# Side-chain swaps in a nanobody against ribosomal protein uL23

A surface that mixes hydrophobic and charged side chains poses a double problem: a binder must shield the former from water without leaving the latter buried and unpaired. The site considered here, on the bacterial large ribosomal subunit protein uL23, sets phenylalanine, isoleucine and proline alongside glutamate and arginine. All structures and effects on binding are computed, and none has been tested experimentally.

Target sequence: MEARDILIRPLITERTTQLMAEGKYVFVVAKAANKIEIAKAVAEVFKVKVDKVNTVNVLGKTKRMGRTSGKRPDYKKAIVKLAAGESIEFFEA

Starting nanobody (VHH): QLQLVESGGGLVQAGGSMRLSCAASRNGDIPIYGWHRQAPGKQRELVAKIIVKVIDYADSVKGRFTISRDNTKNTVYLQMNSLKVEDTAVYYCLAVVQSPWRSYWGQGTQVTVSS

Predicted starting complex, target first:
């Protein structure tokens, strides 16, 4: 699985921006990607050293549409801690 | 599709002040704004960025430049004080839209600082 297929997009919110001060960066990633693949992809794409990766599967919420219900797609997010002194610049990728 | 329009550039004496504006063509989830500049014969460099509420500056402009945003006007500003001749450059506005993840650049505005 190529790095571009693993890293779907950054996830930038008020909360995840606070994590950047801790050297942590949050991404939406492919559901099939594991921690090792994600770490390798981030290191390759951004030319940084990765300390660790944690993943969270986020379940889509069921919502009602008239007499039927639908579910938004599940997604996986990755919390990537970089080695000390490393950072990622999002607007030059 | 998003368009960014910079304004406020021009000629200013060293020691003077100038405010750049960059208006985005629509409302949206624009978590990141930045200002870059490019002097003749040099590579484009980051001047200031704002990621949601977190602000960062290039060392060369700290204490002199201030980035701010007004979400009601979809506008980002760069207040430049104590201008130096070496601040002369074309200044570019950058916006990053989150969904889909995409960067947009303005056309640039010239800032010329004379002695």

Residues are numbered sequentially along each chain, without an antibody numbering scheme. Each variant is made from and compared with the template, the best design up to that point.

## P31V

Binder Pro31, in CDR1, rests against target Ile12. Swapping it for valine has essentially no predicted effect, and the template is kept. Valine makes the same contact, suggesting that either small nonpolar side chain serves.

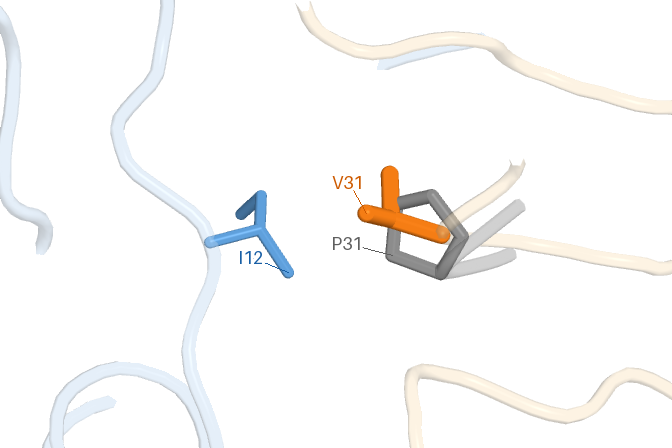
P31V beside target Ile12, with the old side chain in gray, the new one in orange and the target in blue. Throughout, dashed lines are the polar contacts of just the one model drawn; the text follows the consensus of the predictions, so the two can differ.

## K49L/Q98S

Leucine replaces CDR2 Lys49, which forms a salt bridge with target Glu89 and lies against Phe91. Serine replaces CDR3 Gln98, which touches target Ile12 and hydrogen-bonds to its backbone. The calculation strongly disfavors the pair. No reliable binding geometry emerges, and this variant cannot apportion the cost between the swaps.

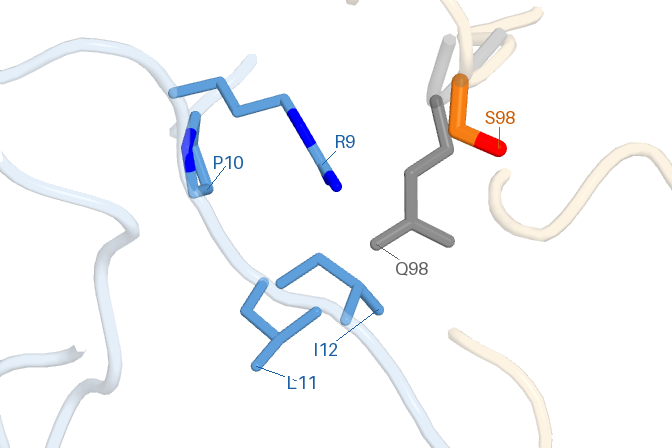
Q98S near target Arg9, Pro10, Leu11 and Ile12, with the variant superimposed on the template's pose.

## S103M

Ser103 of CDR3, which only grazes target Phe91, becomes methionine. This is expected to hurt. A longer nonpolar chain might seem suited to an aromatic neighbor, but the modeled arrangement is too uncertain to explain the penalty.

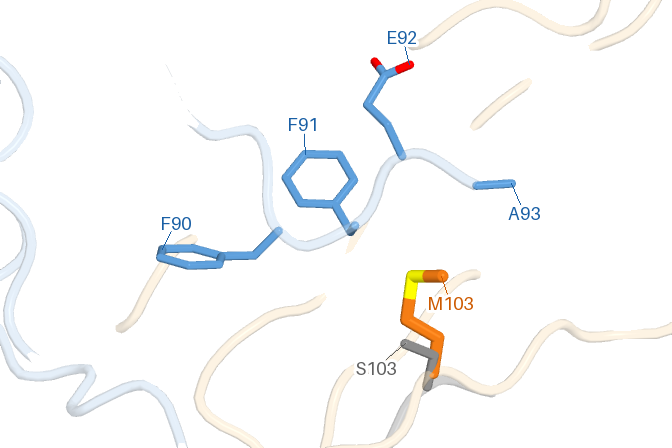
S103M with target Phe90, Phe91, Glu92 and Ala93.

## I32P

Proline takes the place of CDR1 Ile32, a packing partner of target Phe91. The predicted effect is negative, and the binder cannot be placed with confidence. Proline restricts the backbone and lacks an amide hydrogen, so it may distort the loop.

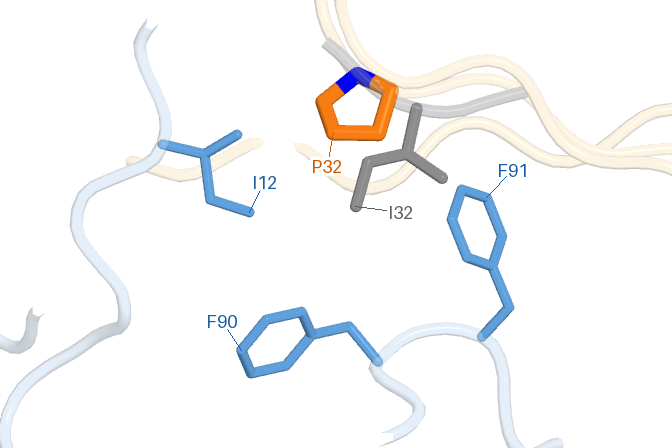
I32P with target Ile12, Phe90 and Phe91.

## W101V

In CDR3, Trp101 spans target Pro10, Ile12 and Phe90. Reducing it to valine is predicted to destabilize the complex severely. The new contacts are uncertain, but valine is probably too small to cover the hydrophobic surface beneath the indole ring.

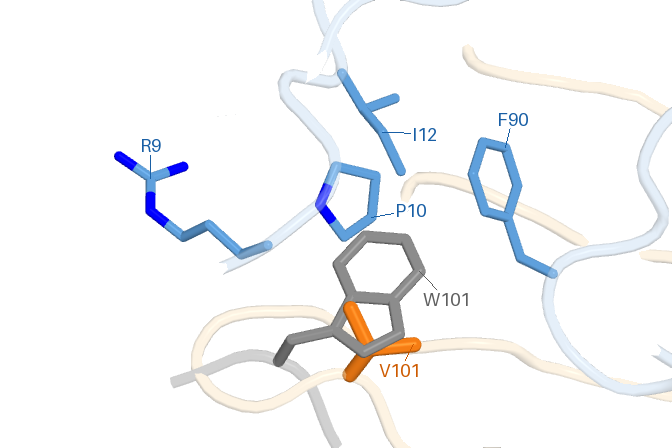
W101V among target Arg9, Pro10, Ile12 and Phe90.

## I51L

Ile51 of CDR2, which contacts target Thr17, is exchanged for its isomer leucine. The swap is disfavored by the calculation and yields no dependable pose. Since size is conserved, the position of the branch may matter for packing or backbone shape.

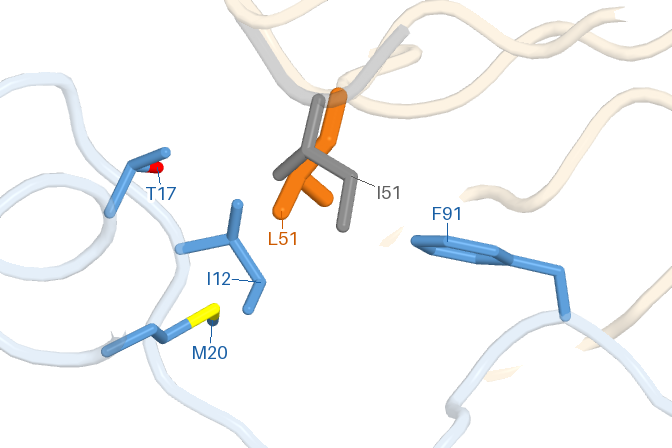
I51L with target Ile12, Thr17, Met20 and Phe91.

## K49L

Here leucine alone replaces binder Lys49, the partner of target Glu89 and Phe91. The predicted effect is strongly negative, with the binding geometry unresolved. This swap thus carries a large penalty without Q98S, plausibly because leucine cannot pair with the glutamate.

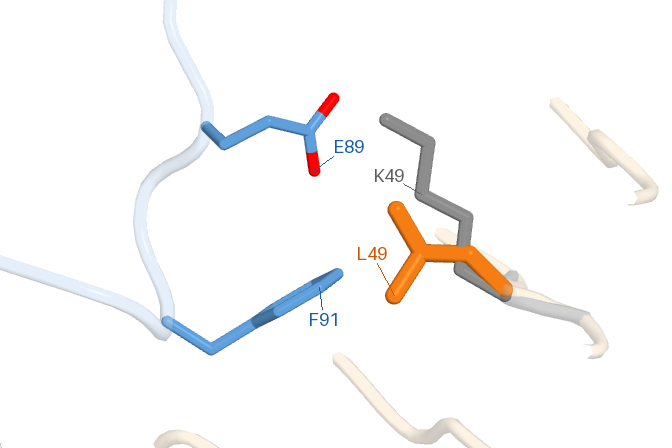
K49L beside target Glu89 and Phe91, with the variant overlaid on the template's pose.

## S99D

Ser99 of CDR3, in marginal contact with target Arg9, becomes aspartate. The calculation favors this variant, which becomes the template. Asp99 lies against the arginine and forms a salt bridge with it, and binder Trp101 now touches that arginine too. Charge complementarity is the likely source of the gain.

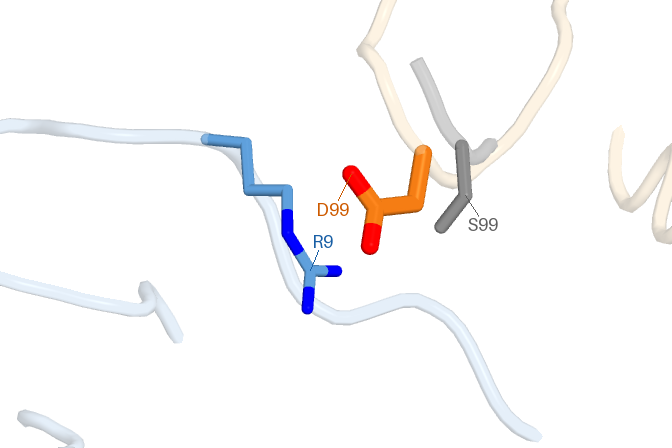
S99D beside target Arg9.

## V54T

Val54 of CDR2 sits against target Thr17 and is swapped for threonine, similar in shape but more polar. The calculation is indifferent, so valine stays. Binder Thr54 only brushes target Thr17, and binder Trp101 loses touch with target Arg9; neither change appears to matter much.

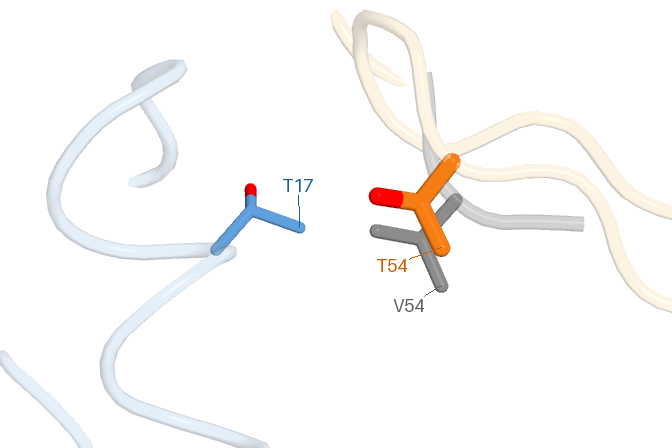
V54T beside target Thr17.

## I32W

Tryptophan is introduced at binder Ile32, next to target Phe91. The swap is expected to hurt considerably. The new ring reaches target Phe90 as well as Phe91, but binder Lys49 leaves Phe91, and binder Trp101 trades target Ile12 for Phe46. The extra bulk seems to displace its neighbors, outweighing the contacts it adds.

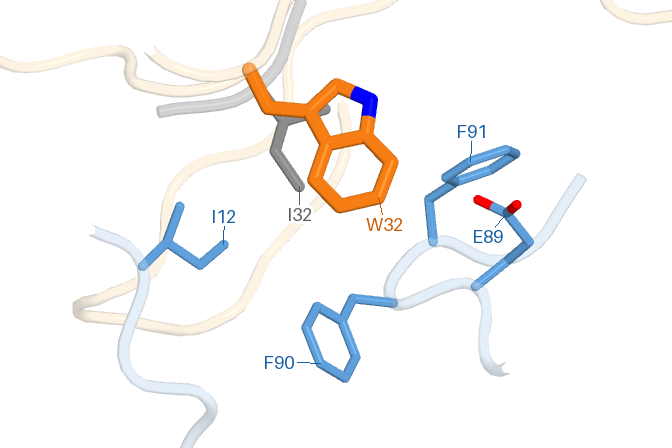
I32W with target Ile12, Glu89, Phe90 and Phe91.

## D99Q

Binder Asp99, which both touches and pairs electrostatically with target Arg9, becomes glutamine. This is predicted to destabilize the complex. Glutamine keeps the packing but loses the salt bridge, supporting the inference that charge is what makes aspartate useful here.

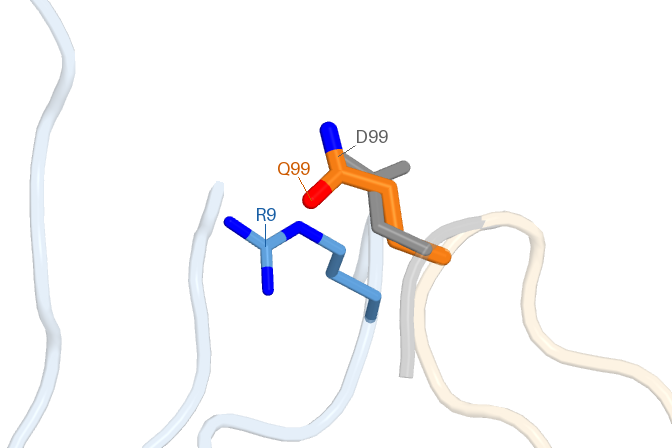
D99Q beside target Arg9.

## K49I

Isoleucine replaces binder Lys49 at its contacts with target Glu89 and Phe91. The variant is heavily disfavored by the calculation and has no trustworthy pose. Two differently branched hydrophobic residues now fare alike, which points to the missing positive charge.

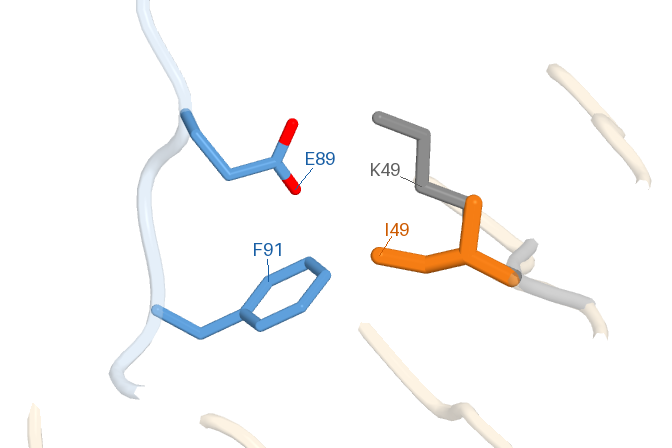
K49I near target Glu89 and Phe91, with the variant placed on the template's pose.

## P100A/W101F

In CDR3, alanine replaces Pro100, which has no consistent target contact, and phenylalanine replaces Trp101, which touches target Arg9, Pro10, Ile12 and Phe90 and hydrogen-bonds to the Phe90 backbone. Together they are expected to hurt.

Binder Ala100 skims target Ile8 through Pro10, while Phe101 settles against target Leu7 through Pro10, Phe27 and Phe46. Binder Ile32, Val96 and Ser103 gain contacts, but the indole hydrogen bond and binder Asp99's salt bridge disappear. These polar losses may outweigh the new packing, though neither swap can be singled out.

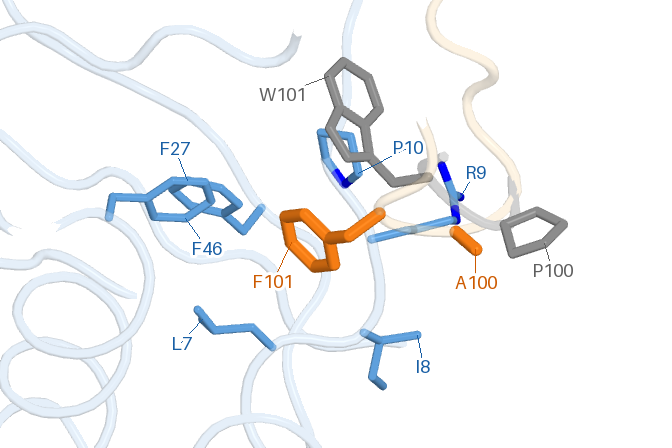
P100A/W101F with target Leu7 through Pro10, Phe27 and Phe46, the old binder superimposed on the new pose.

## V54N

Asparagine is substituted for binder Val54, beside target Thr17. Predicted binding is about the same, and the template is unchanged. Asn54 preserves the contact, although binder Trp101 again parts from target Arg9. The position appears to tolerate polar side chains.

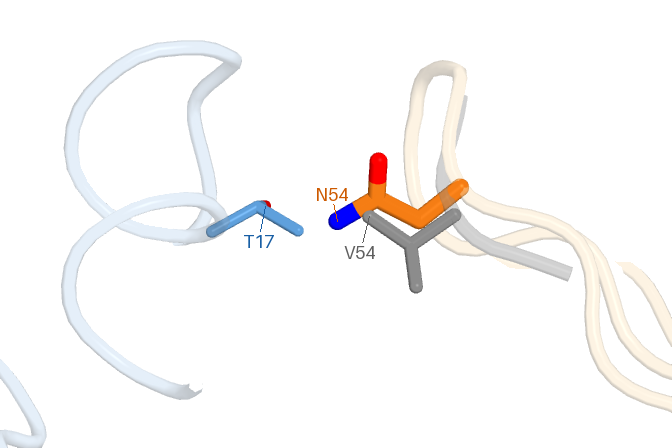
V54N beside target Thr17.

## V52Y

Val52 of CDR2, lying against target Thr13 and Glu14, is enlarged to tyrosine. A large destabilization is predicted. Tyrosine adds a contact with target Ile12, but binder Lys53 loses both its packing and its salt bridge with target Glu14, and binder Asp99 no longer packs against target Arg9. The ring probably crowds the neighboring charge pair apart.

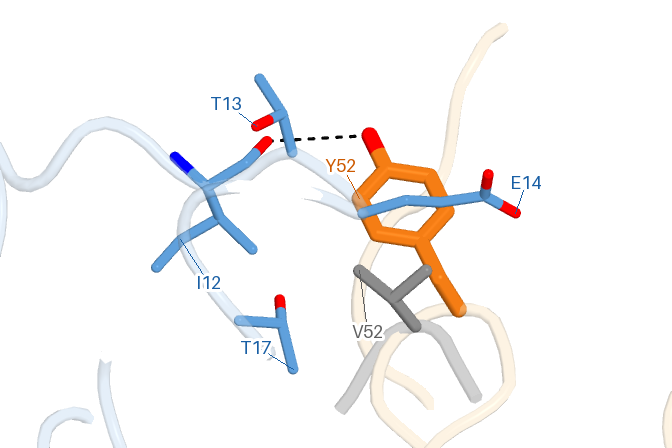
V52Y with target Ile12, Thr13, Glu14 and Thr17.

## K53P

Lys53 of CDR2 runs alongside target Glu14 and forms a salt bridge with it. With proline in its place, the predicted effect is strongly negative. No well-defined complex results, and the cause could be the lost charge, a constrained loop or both.

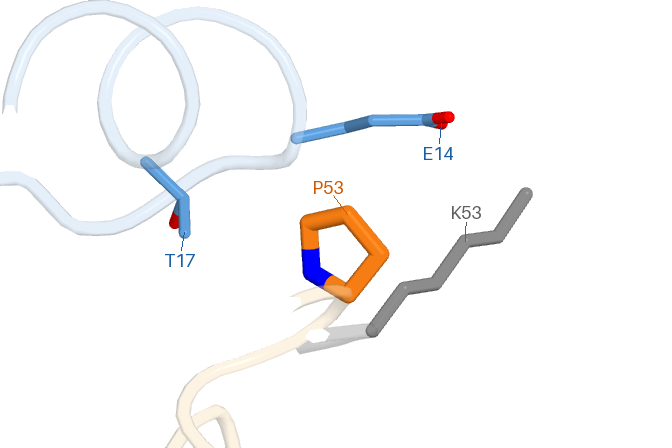
K53P near target Glu14 and Thr17, with the variant overlaid on the template's pose.

## V54R/Q98D

Arginine replaces binder Val54 at target Thr17, while aspartate replaces binder Gln98, which touches target Ile12 and hydrogen-bonds to its backbone. The pair is strongly favored by the calculation, and both swaps enter the template.

Both new residues keep their packing partners, although the hydrogen bond is lost. Binder Ile51 gains target Met20, binder Ile32 shifts from target Phe91 to Ile12, binder Trp101 exchanges target Ile12 for Leu7, and binder Lys49 leaves target Phe91. Neither new charge forms a salt bridge, so the direct contacts do not explain the gain. Repacking or longer-range electrostatics may contribute, and the credit cannot be divided.

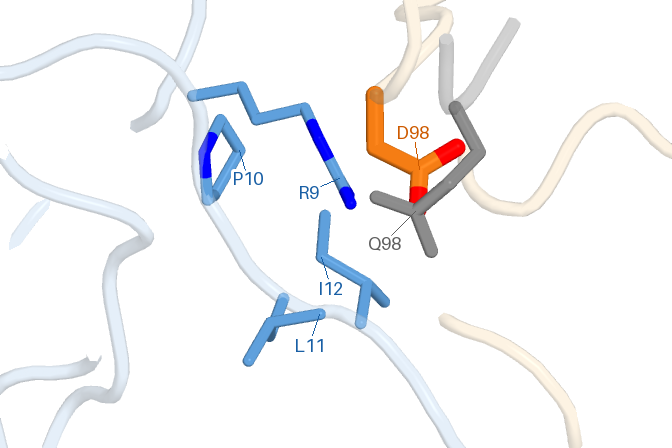
Q98D with target Arg9, Pro10, Leu11 and Ile12.

## W101F

Binder Trp101 now contacts target Leu7, Arg9, Pro10, Phe46, Phe90 and Ala93, and hydrogen-bonds to the Phe90 backbone. Swapping it alone for phenylalanine is expected to hurt greatly.

The smaller ring retains only target Arg9, Pro10 and Phe90, without the hydrogen bond. Target Phe91 also changes partners, from binder Ser103 and Trp105 to Ile32, Leu46 and Lys49. Both the breadth of the indole and its NH donor probably matter, consistent with the earlier variants at this position.

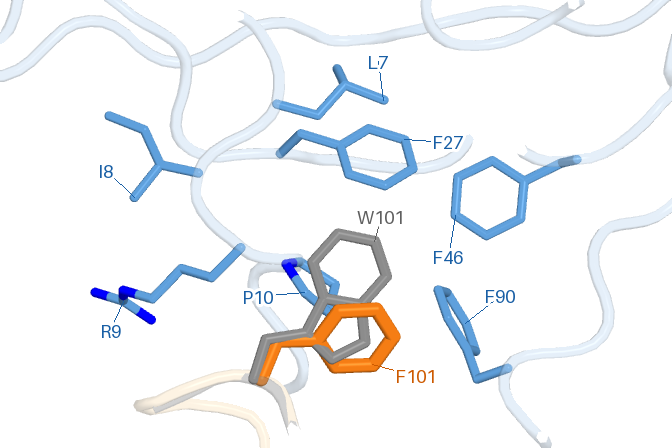
W101F among target Leu7 through Pro10, Phe27, Phe46 and Phe90.

## V52L

Binder Val52, which touches target Glu14 in this template, is lengthened to leucine. The swap is predicted to stabilize the complex and is carried forward. Leu52 lies against target Ile12 and Thr13, while binder Ile32 gives up its contact with that isoleucine. Leucine seems to reach this surface without the disruption seen with tyrosine, since binder Lys53 keeps its salt bridge.

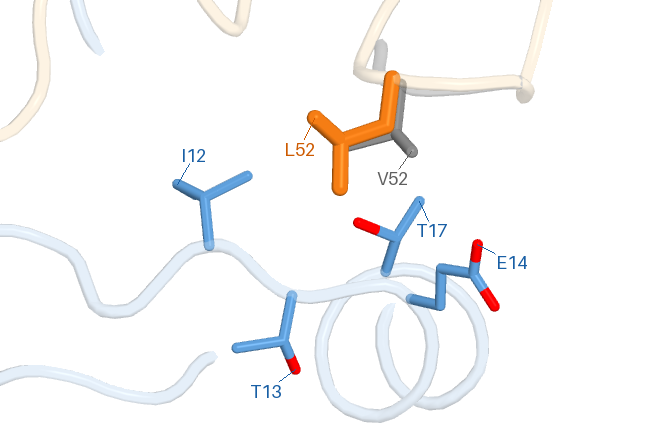
V52L with target Ile12, Thr13, Glu14 and Thr17.

## The complex with V52L/V54R/Q98D/S99D

The best design overall carries V52L/V54R/Q98D/S99D. The calculation favors it over the starting nanobody by a wide margin, and its interface is modeled with confidence.

Final sequence: QLQLVESGGGLVQAGGSMRLSCAASRNGDIPIYGWHRQAPGKQRELVAKIILKRIDYADSVKGRFTISRDNTKNTVYLQMNSLKVEDTAVYYCLAVVDDPWRSYWGQGTQVTVSS

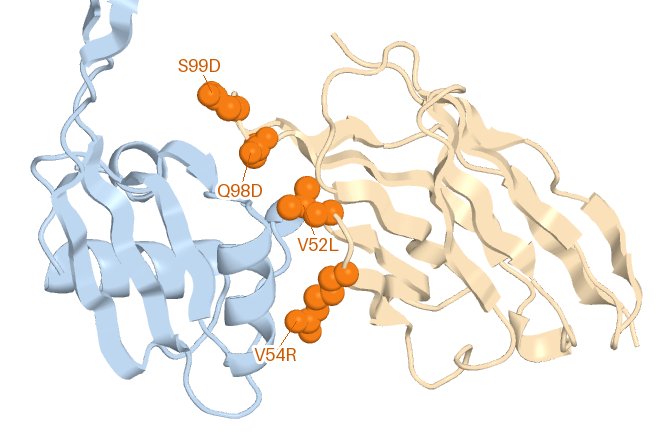
The whole final complex, with the target in pale blue, the binder in pale orange and side chains that differ from the start as orange spheres.

## What uL23 asks of a binder

The predictions favor a hydrophobic core supported by complementary charges. Its anchor is binder Trp101, which in the final model covers target Leu7 through Pro10, Phe27, Phe46, Phe90 and Ala93 and hydrogen-bonds to the Phe90 backbone. Target Phe91 is surrounded by binder His36, Leu94, Val96, Ser103 and Trp105. Salt bridges join binder Lys49, Lys53 and Asp99 to target Glu89, Glu14 and Arg9, respectively.

Medium-sized aliphatic side chains are preferred for the remaining packing, with isoleucine at binder positions 32 and 51 and leucine at 52. Position 31 accepts proline or valine, and position 54 tolerates small polar residues. Binder Arg54 and Asp98 are favored together, their separate contributions unknown.

The calculations argue against shrinking the tryptophan, removing the paired charges, placing bulky aromatics at binder positions 32 or 52, introducing proline at 32 or 53, and using leucine at 51 or methionine at 103. They favor added packing when it leaves the anchor and the salt bridges intact.